Client: The target is a stress responsive alpha/beta barrel protein from Capnocytophaga, possibly just one domain: MRKLTFLAGALIALVLTACGKKAPVLYDKEGFKETIALFNDSPVKDKEFLLVYFQSEKALEDNTLHFGRFIYPDNDKMVKQEFNFPKEWKDATALDNVKKEGEFFKLKDINTDKVVEKVKEGIEKFKDEFPDYENFNVSCIFLESDGTAGGYKVGFRMEFTEIGKGKSYQRIGRKRTVTTTYYRVLAEQKDGEWTFESEEK

The starting nanobody, numbered sequentially rather than by an antibody scheme, is: EVQLVESGGGLVQTGGSLRLSCTASGSIHFSGSAGWYRQVPGTQYELVAGINSFYDTTYEDSVKGRFTISRDNAKNTLYLQMNSLKPEDTGMYYCAGPDRRTGRRSWGQGTQVTVSS

The predicted pose of the binder on its target:
């Protein structure tokens, strides 16, 4: 009886998700697992990657899969192939400014739980070093080959606001305006250390 | 100690080609946002060509189709292939990349490009 009641609840949620075609959340464990699983039956399923990159549509307020970029070798040249959720694939295009060197990783090499744990580690490192910020939103996760077979490094992009200054309301005459000031960083782990690069809009 | 070393500048005739190189060491790496800049008289440095962590490239309008930025992450080296050079391309060219130690961009000392008529 209790298992049957639970299953009924789960079926309702699954039906709503399927009907709505909701994009997975990029940086939670279930969402990232679903994101990677999406590509196991896709044009890139058997490729060896230099870069796998996932992005949301809007900074700050959106953390779900919208766009994907895959960079991989095709014969003796590197190509870029792009995806728009839920199923739109662009044709692969040559990357003349990138040489095929080193070894690469496959989708099966990706430990999705460990990727999410790395992203959370990076966020906590940032908070420890820069304590005046809040409202963190991860809008991008990327994996880049470390040059070894199956090896990769994890990076992410996040937005955040200054404590006490996330949203402001102003009245100009009879009209009300809403202004949101936010900041953005690209986070990467190099040689075991997190680095943060400020990104200007 | 110099952590960014540019090379490949020089004198070339109109229509010629040059390939600029910039090798980084220490805490500077080009796997993040990196670029080639030139100093325009009376202004600050202006971006000529840039490449980001996701291999997107950006070019100043006057060089599109003639210049190509690239990088070699294994050698930590940034390149600028300059083709169909014009006298107006004459200037001091600088590479820049992120410094992992400070979180800011670091700049090279520059390499002179001179294009004669």
């Amino acid at each position: 009886m209790r298992k049957l009641t639970f299953l009924a609840g789960a079926l309702i949620a699954l039906v709503l998700t399927a009907c709505g075609k909701k994009a997975p959340v990029l940086y939670d464990k279930e969402g990232f697992k679903e994101t990677i699983a999406l590509f196991n039956d896709s044009p890139v399923k058997d490729k060896e990657f230099l870069l796998v990159y996932f992005q949301s549509e809007k900074a700050l307020e959106d953390n779900t899969l919208h766009f994907g970029r895959f960079i991989y070798p095709d014969n003796d040249k590197m190509v870029k192939q792009e995806f728009n959720f839920p199923k739109e694939w662009k044709d692969a295009t040559a990357l003349d400014n990138v040489k095929k060197e080193g070894e690469f990783f496959k989708l099966k090499d990706i430990n999705t739980d460990k990727v999410v744990e790395k992203v959370k580690e990076g966020i906590e490192k940032f908070k420890d070093e820069f304590p005046d910020y809040e409202n963190f939103n991860v809008s991008c996760i990327f994996l880049e080959s470390d040059g070894t077979a199956g090896g990769y490094k994890v990076g992410f992009r996040m937005e955040f606001t200054e404590i006490g200054k996330g949203k402001s309301y102003q009245r100009i005459g009879r009209k009300r305006t809403v202004t949101t000031t936010y900041y953005r960083v690209l986070a990467e782990q190099k040689d075991g250390e997190w680095t943060f690069e400020s990104e200007e809009k | 100690e110099v952590q960014l070393v540019e090379s490949g500048g020089g004198l070339v005739q109109t229509g010629g080609s040059l390939r600029l190189s910039c090798t980084a060491s220490g805490s500077i790496h080009f796997s993040g946002s990196a670029g080639w800049y030139r100093q325009v008289p009376g202004t600050q440095y202006e971006l000529v060509a840039g490449i980001n962590s996701f291999y997107d490239t950006t070019y100043e309008d006057s060089v599109k189709g003639r210049f190509t930025i690239s990088r070699d992450n294994a050698k930590n080296t940034l390149y600028l292939q300059m083709n169909s050079l014009k006298p107006e391309d004459t200037g001091m060219y600088y590479c820049a990349g992120p410094d992992r130690r400070t979180g800011r961009r670091s700049w090279g000392q520059g390499t002179q490009v001179t294009v004669s008529s």

How does it sit?

Consultant: It lies across the target's strands and neighboring loops. In CDR2, Phe54 and Tyr55 meet largely hydrophobic surfaces, Asp56 forms a salt bridge with target Arg69, and Ser53 hydrogen-bonds to target Glu188. CDR1 reaches target Lys190 and Glu197, while CDR3's Arg100 rests on target Thr195. All structures and outcomes here come from computational prediction and assessment of the interface, not from measurement.

Client: What about Tyr55→His + Pro98→Arg? Tyr55 contacts target Leu50, Ile71 and Val98 and hydrogen-bonds to Glu144; Pro98, in CDR3, grazes target Glu197.

Consultant: This candidate is predicted to weaken binding greatly. No reliable placement emerges. Histidine may be too small and polar for tyrosine's site, though the arginine could also be responsible.

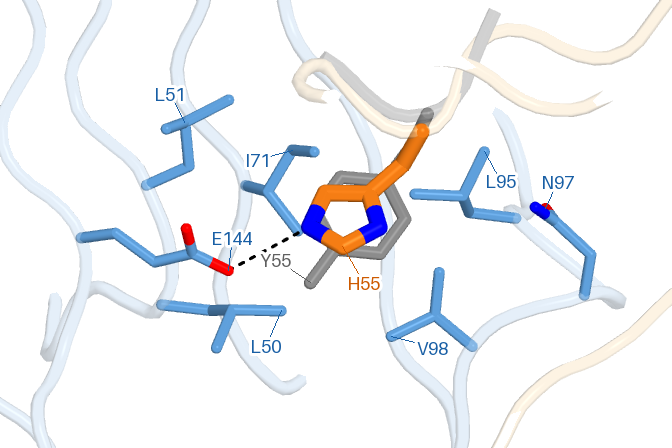
Tyr55→His near target Ile71, Val98 and Glu144, with the old side chain gray, the new one orange and target residues blue. Only one of the repeated predictions is pictured each time, with dashes for its possible hydrogen bonds; the text goes by what most predictions agree on, which may be fewer bonds.

Client: And Ser31→Gly? That CDR1 serine hydrogen-bonds to target Lys190.

Consultant: Predicted affinity is essentially unchanged, so the parent sequence stays. Glycine only brushes target Glu144, Glu188 and Lys190, suggesting that the hydrogen bond is dispensable.

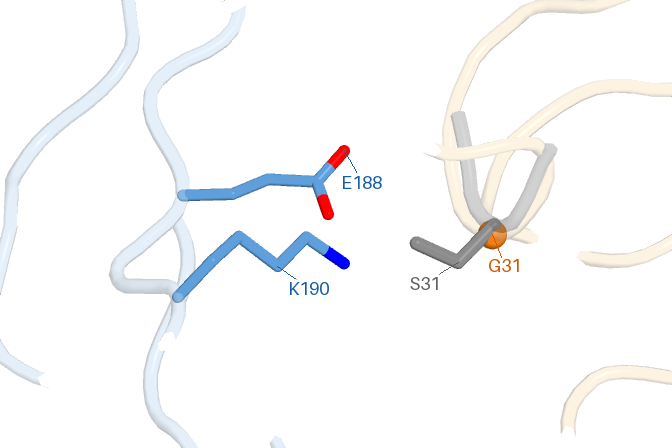
Ser31→Gly beside target Glu188 and Lys190.

Client: Take Ser31→Val + Ser33→Leu + Phe54→Ile. The serines bond to target Lys190 and Glu197, respectively. Phe54 lies against target Tyr53, Cys140, Phe142 and Leu186, its backbone bonding to Arg69.

Consultant: The combination is computed to be unfavorable, and its binding geometry is uncertain. Removing two hydroxyls and an aromatic ring offers several possible causes.

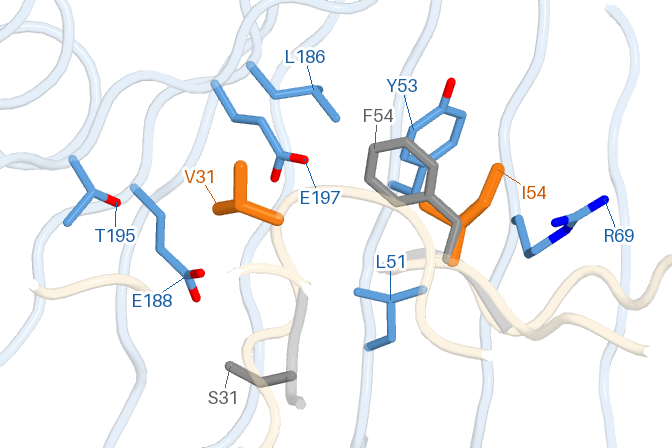
Phe54→Ile and Ser31→Val, with target Tyr53, Leu186 and Glu188.

Client: How does Gly32→Tyr + Tyr55→Asn fare? Gly32 skims target Glu188 and Glu197, while Tyr55 bridges the hydrophobic patch and target Glu144.

Consultant: It is expected to reduce affinity sharply, with no trustworthy model of the complex. Asparagine probably cannot cover the patch, and a ring at 32 may crowd CDR1.

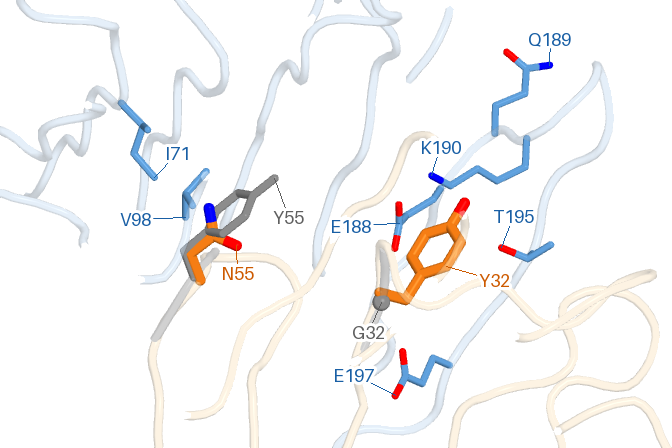
Tyr55→Asn and Gly32→Tyr, laid onto the earlier design's pose, near target Ile71, Val98 and Glu197.

Client: What of Ser53→Ile + Gly103→Ala? Ser53 bonds to target Glu188, and CDR3's Gly103 hardly meets target Phe196.

Consultant: The score is about level, and the parent sequence remains. Ile53 leans on target Phe142, perhaps trading a hydrogen bond for comparable hydrophobic contact. Ala103 stays peripheral.

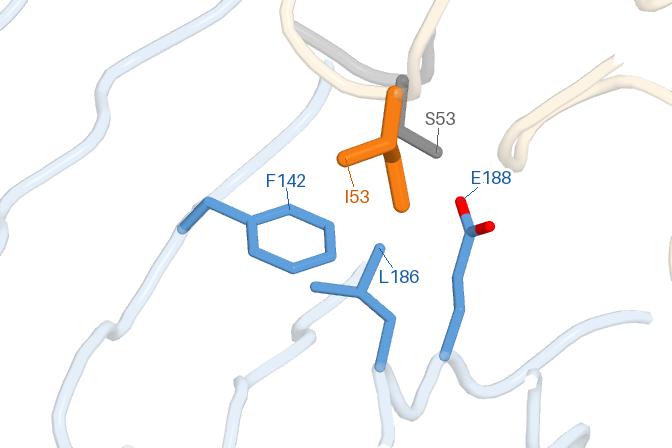
Ser53→Ile among target Phe142, Leu186 and Glu188.

Client: And Phe54→Met alone, where the ring meets target Tyr53 and Phe142?

Consultant: That is predicted to destabilize the complex. The nanobody cannot be placed with confidence. Methionine is hydrophobic but flexible, so this site probably prefers a rigid, flat ring.

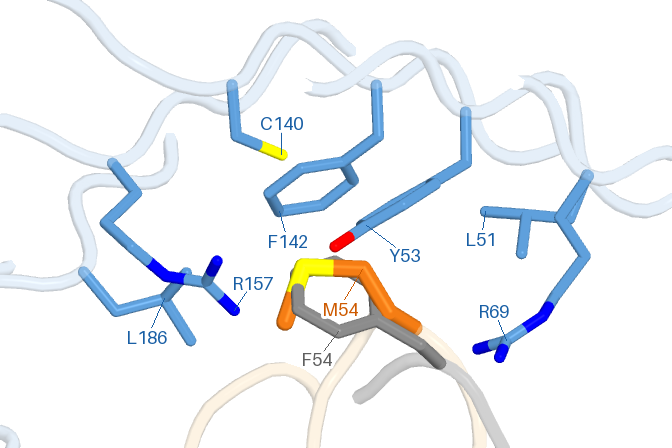
Phe54→Met near target Tyr53, Phe142 and Leu186.

Client: Consider Ser33→Gln + Tyr55→Glu. The old residues hydrogen-bond to target Glu197 and Glu144, respectively.

Consultant: By the score, this is far inferior, and no dependable arrangement appears. Glu55 would put negative charge near hydrophobic residues and target Glu144, a plausible penalty, though Gln33 may contribute.

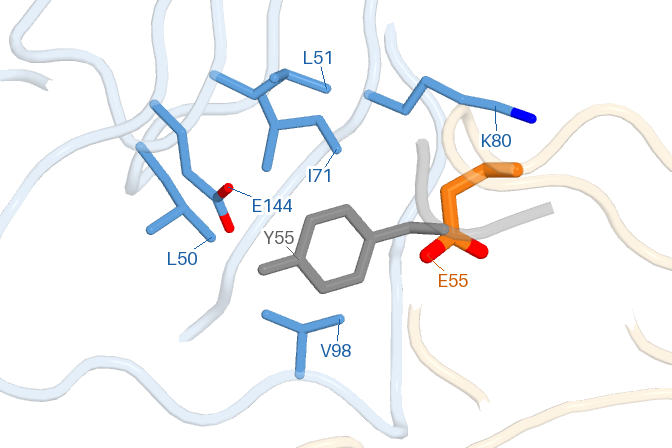
Tyr55→Glu near target Ile71, Val98 and Glu144.

Client: What happens with Thr57→Asn? This CDR2 threonine only grazes target Asn97.

Consultant: It is predicted to strengthen binding and becomes the parent sequence. Asn57 rests against target Asn97 and hydrogen-bonds to it. Binder Ile51 and the backbones of Tyr55 and Arg71 also engage that residue, although binder Asn73 loses its bond to target Glu144. The amide seems to help anchor this target loop.

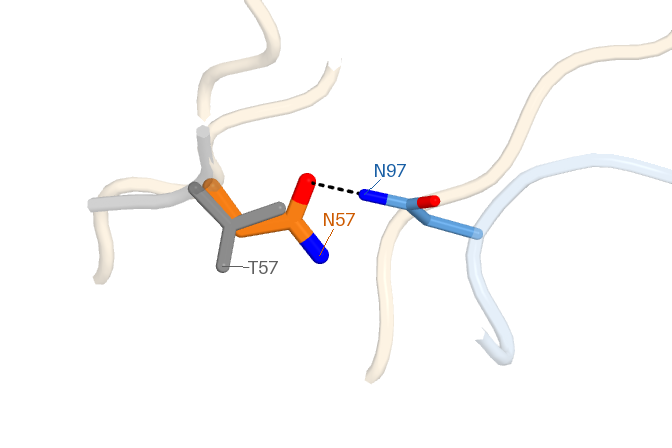
Thr57→Asn beside target Asn97.

Client: How about His29→Tyr + Ser31→Gly + Pro98→Leu? His29 lies against target Lys190, Ser31 bonds to it, and Pro98 has no consistent contact.

Consultant: Together they are computed to be favorable, and all three carry forward. Tyr29 keeps target Lys190 and adds contact and a hydrogen bond with Thr195. Leu98 meets target Glu197, while Phe54 leaves target Leu186. Since Gly31 alone is neutral in the starting design, the larger side chains probably help by covering more surface.

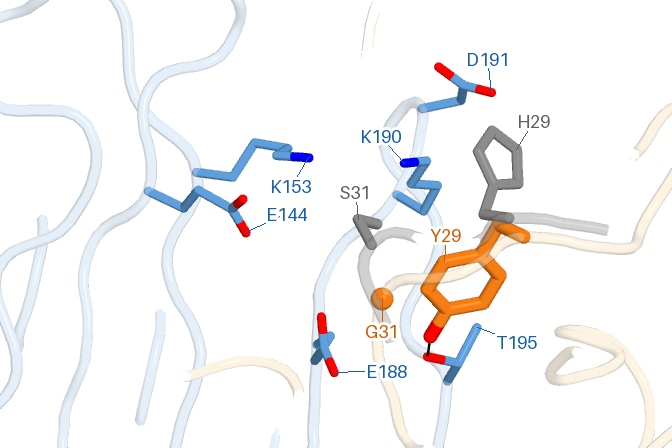
His29→Tyr and Ser31→Gly, with target Glu188, Lys190 and Thr195.

Client: And Ile51→Gln + Phe54→Ala? Ile51 contacts target Asn97; Phe54 now touches target Leu51, Tyr53, Cys140, Phe142 and Arg157.

Consultant: Binding is predicted to weaken severely. Ala54 retains only target Tyr53 and the backbone bond to Arg69, and Gln51 finds no steady partner. Both backbone bonds to target Asn97 disappear, as does a salt bridge from Arg100 to target Asp191. Two anchors apparently loosen together.

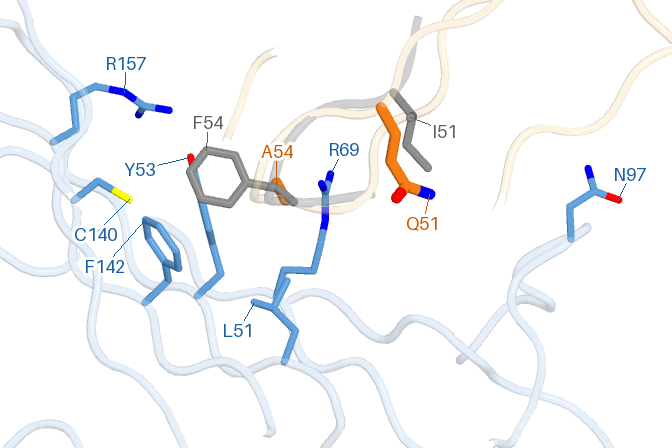
Phe54→Ala and Ile51→Gln, with target Tyr53, Asn97 and Phe142.

Client: What about Gly32→Ser + Asn57→Ser? Gly32 brushes target Leu186, Glu188 and Glu197, and Asn57 bonds to target Asn97.

Consultant: This pair is expected to enhance affinity greatly, making it the parent sequence. Ser32's backbone bonds to target Glu197, and Ser57 preserves a bond to Asn97. Phe54 regains target Leu186 but leaves Cys140, and Tyr29 loses its hydrogen bond. Compact polar residues may allow closer seating, but their contributions cannot be separated.

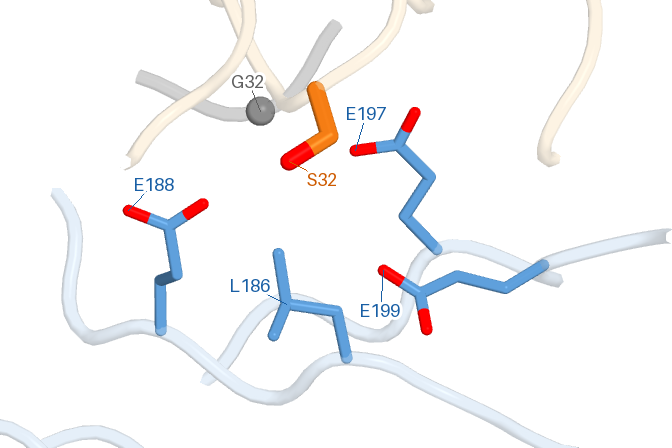
Gly32→Ser near target Leu186, Glu188 and Glu197.

Client: Take Ser53→His + Tyr55→Trp, whose old hydroxyls bond to target Glu188 and Glu144, respectively.

Consultant: The candidate is inferior by the score. His53 keeps its bond and adds target Phe142 and Leu186. Trp55 touches more residues but lacks the Glu144 bond, and Ser33's backbone releases target Glu197. Extra bulk may not repay those polar losses.

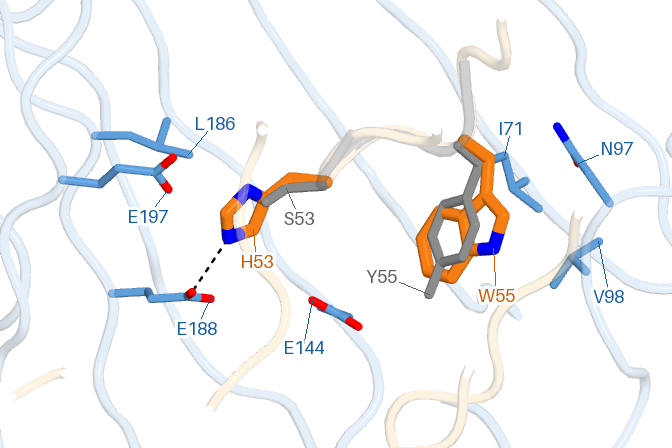
Tyr55→Trp and Ser53→His, with target Val98, Glu144 and Glu188.

Client: And Gly31→Lys + Phe54→Val + Tyr55→Ile? Gly31 skims target Glu188 and Glu197, while the two rings cover the target's hydrophobic surfaces.

Consultant: These are computed to be strongly unfavorable, leaving no credible docking. Branched aliphatic side chains probably cannot substitute for both rings; the lysine's role is unresolved.

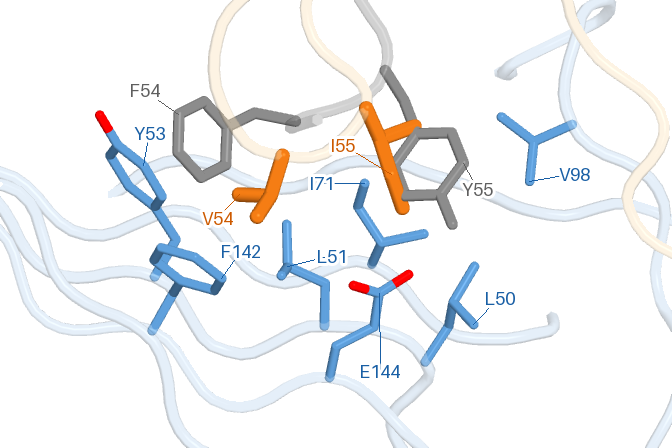
Phe54→Val and Tyr55→Ile near target Tyr53, Ile71 and Phe142.

Client: What does Ser57→Thr do? The serine bonds to target Asn97.

Consultant: It is expected to reduce affinity. Threonine touches target Asn97 without hydrogen-bonding, perhaps because its methyl group misorients the hydroxyl. That fits the earlier gain with asparagine, which also makes the bond.

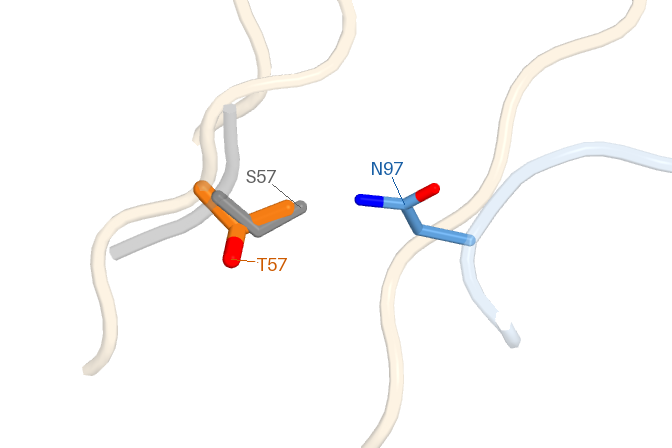
Ser57→Thr beside target Asn97.

Client: How about Gly31→Tyr alone, where glycine scarcely reaches target Glu188 and Glu197?

Consultant: The prediction is that it destabilizes the complex. Tyr31 lies against target Glu188 and Thr195, while binder Tyr29 loses Thr195. The new ring may displace a more useful neighbor.

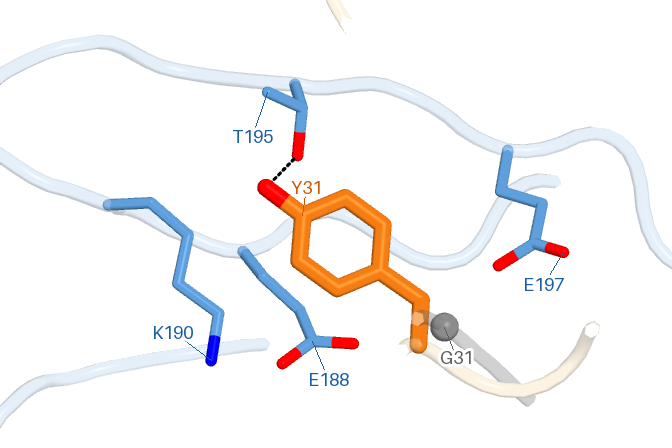
Gly31→Tyr among target Glu188, Lys190 and Thr195.

Client: And Phe30→Asn? This CDR1 residue has only glancing contact with target Lys190.

Consultant: The replacement is computed to be unfavorable. Asn30 makes no lasting contact, and Tyr29 loses target Thr195, although Ser32 gains a bond to target Glu197. Direct contacts explain little here; phenylalanine may support CDR1's shape.

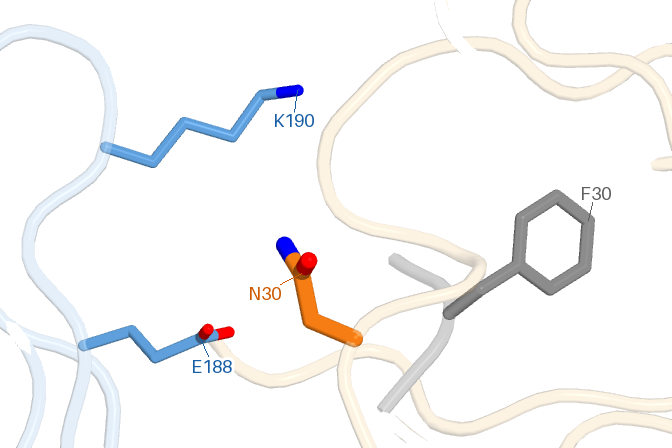
Phe30→Asn near target Glu188 and Lys190.

Client: What about Tyr55→Val? Tyrosine covers target Leu50, Ile71 and Val98, bonding to Glu144 and, through its backbone, Asn97.

Consultant: It is predicted to weaken binding markedly. Valine keeps target Ile71, Val98 and the backbone bond, but reaches neither Leu50 nor Glu144. Tyrosine's length and hydroxyl both seem to matter, consistent with the other replacements there.

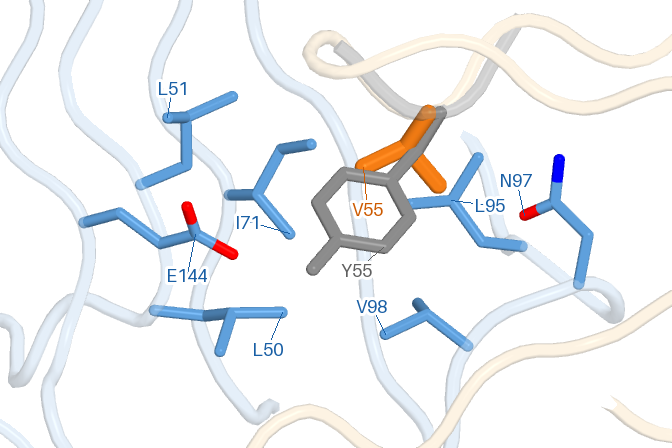
Tyr55→Val near target Leu50, Ile71, Val98 and Glu144.

Client: Which design comes out best overall?

Consultant: The one carrying His29→Tyr + Ser31→Gly + Gly32→Ser + Thr57→Ser + Pro98→Leu. It is far superior to the start by the score, and its interface is confidently modelled: EVQLVESGGGLVQTGGSLRLSCTASGSIYFGSSAGWYRQVPGTQYELVAGINSFYDSTYEDSVKGRFTISRDNAKNTLYLQMNSLKPEDTGMYYCAGLDRRTGRRSWGQGTQVTVSS

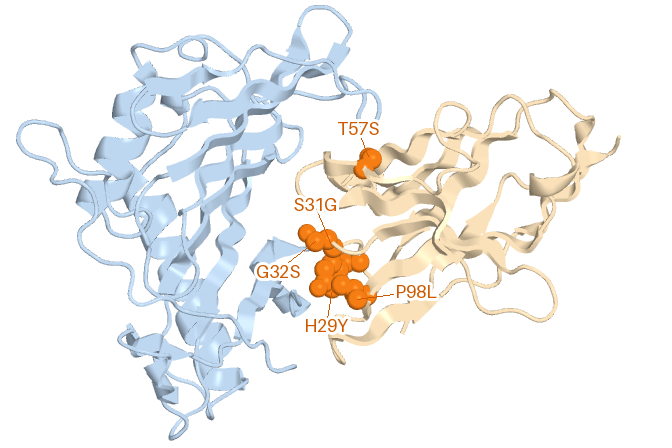
The final complex, with the target pale blue, the binder pale orange and side chains that differ from the start as orange spheres.

Client: So what does this target want from a binder?

Consultant: The predictions favor two aromatic anchors in CDR2: Phe54 against target Leu51, Tyr53, Phe142 and Leu186, and Tyr55 spanning target Leu50, Ile71 and Val98 to bond with Glu144. Position 57 suits serine or asparagine, hydrogen-bonding to target Asn97 alongside binder Ile51. Asp56's salt bridge to target Arg69 persists, though no candidate tests it.

Elsewhere, they favor serines at 32 and 33 bonding to target Glu197, Tyr29 over target Lys190 and Thr195, and Leu98 against target Glu197, though these are only assessed in combinations. Keep Phe30, and keep position 31 small. Avoid threonine at 57 and, above all, shrinking either anchor or putting charge at 55. Extra contact through bulk alone brings no assured gain in predicted affinity.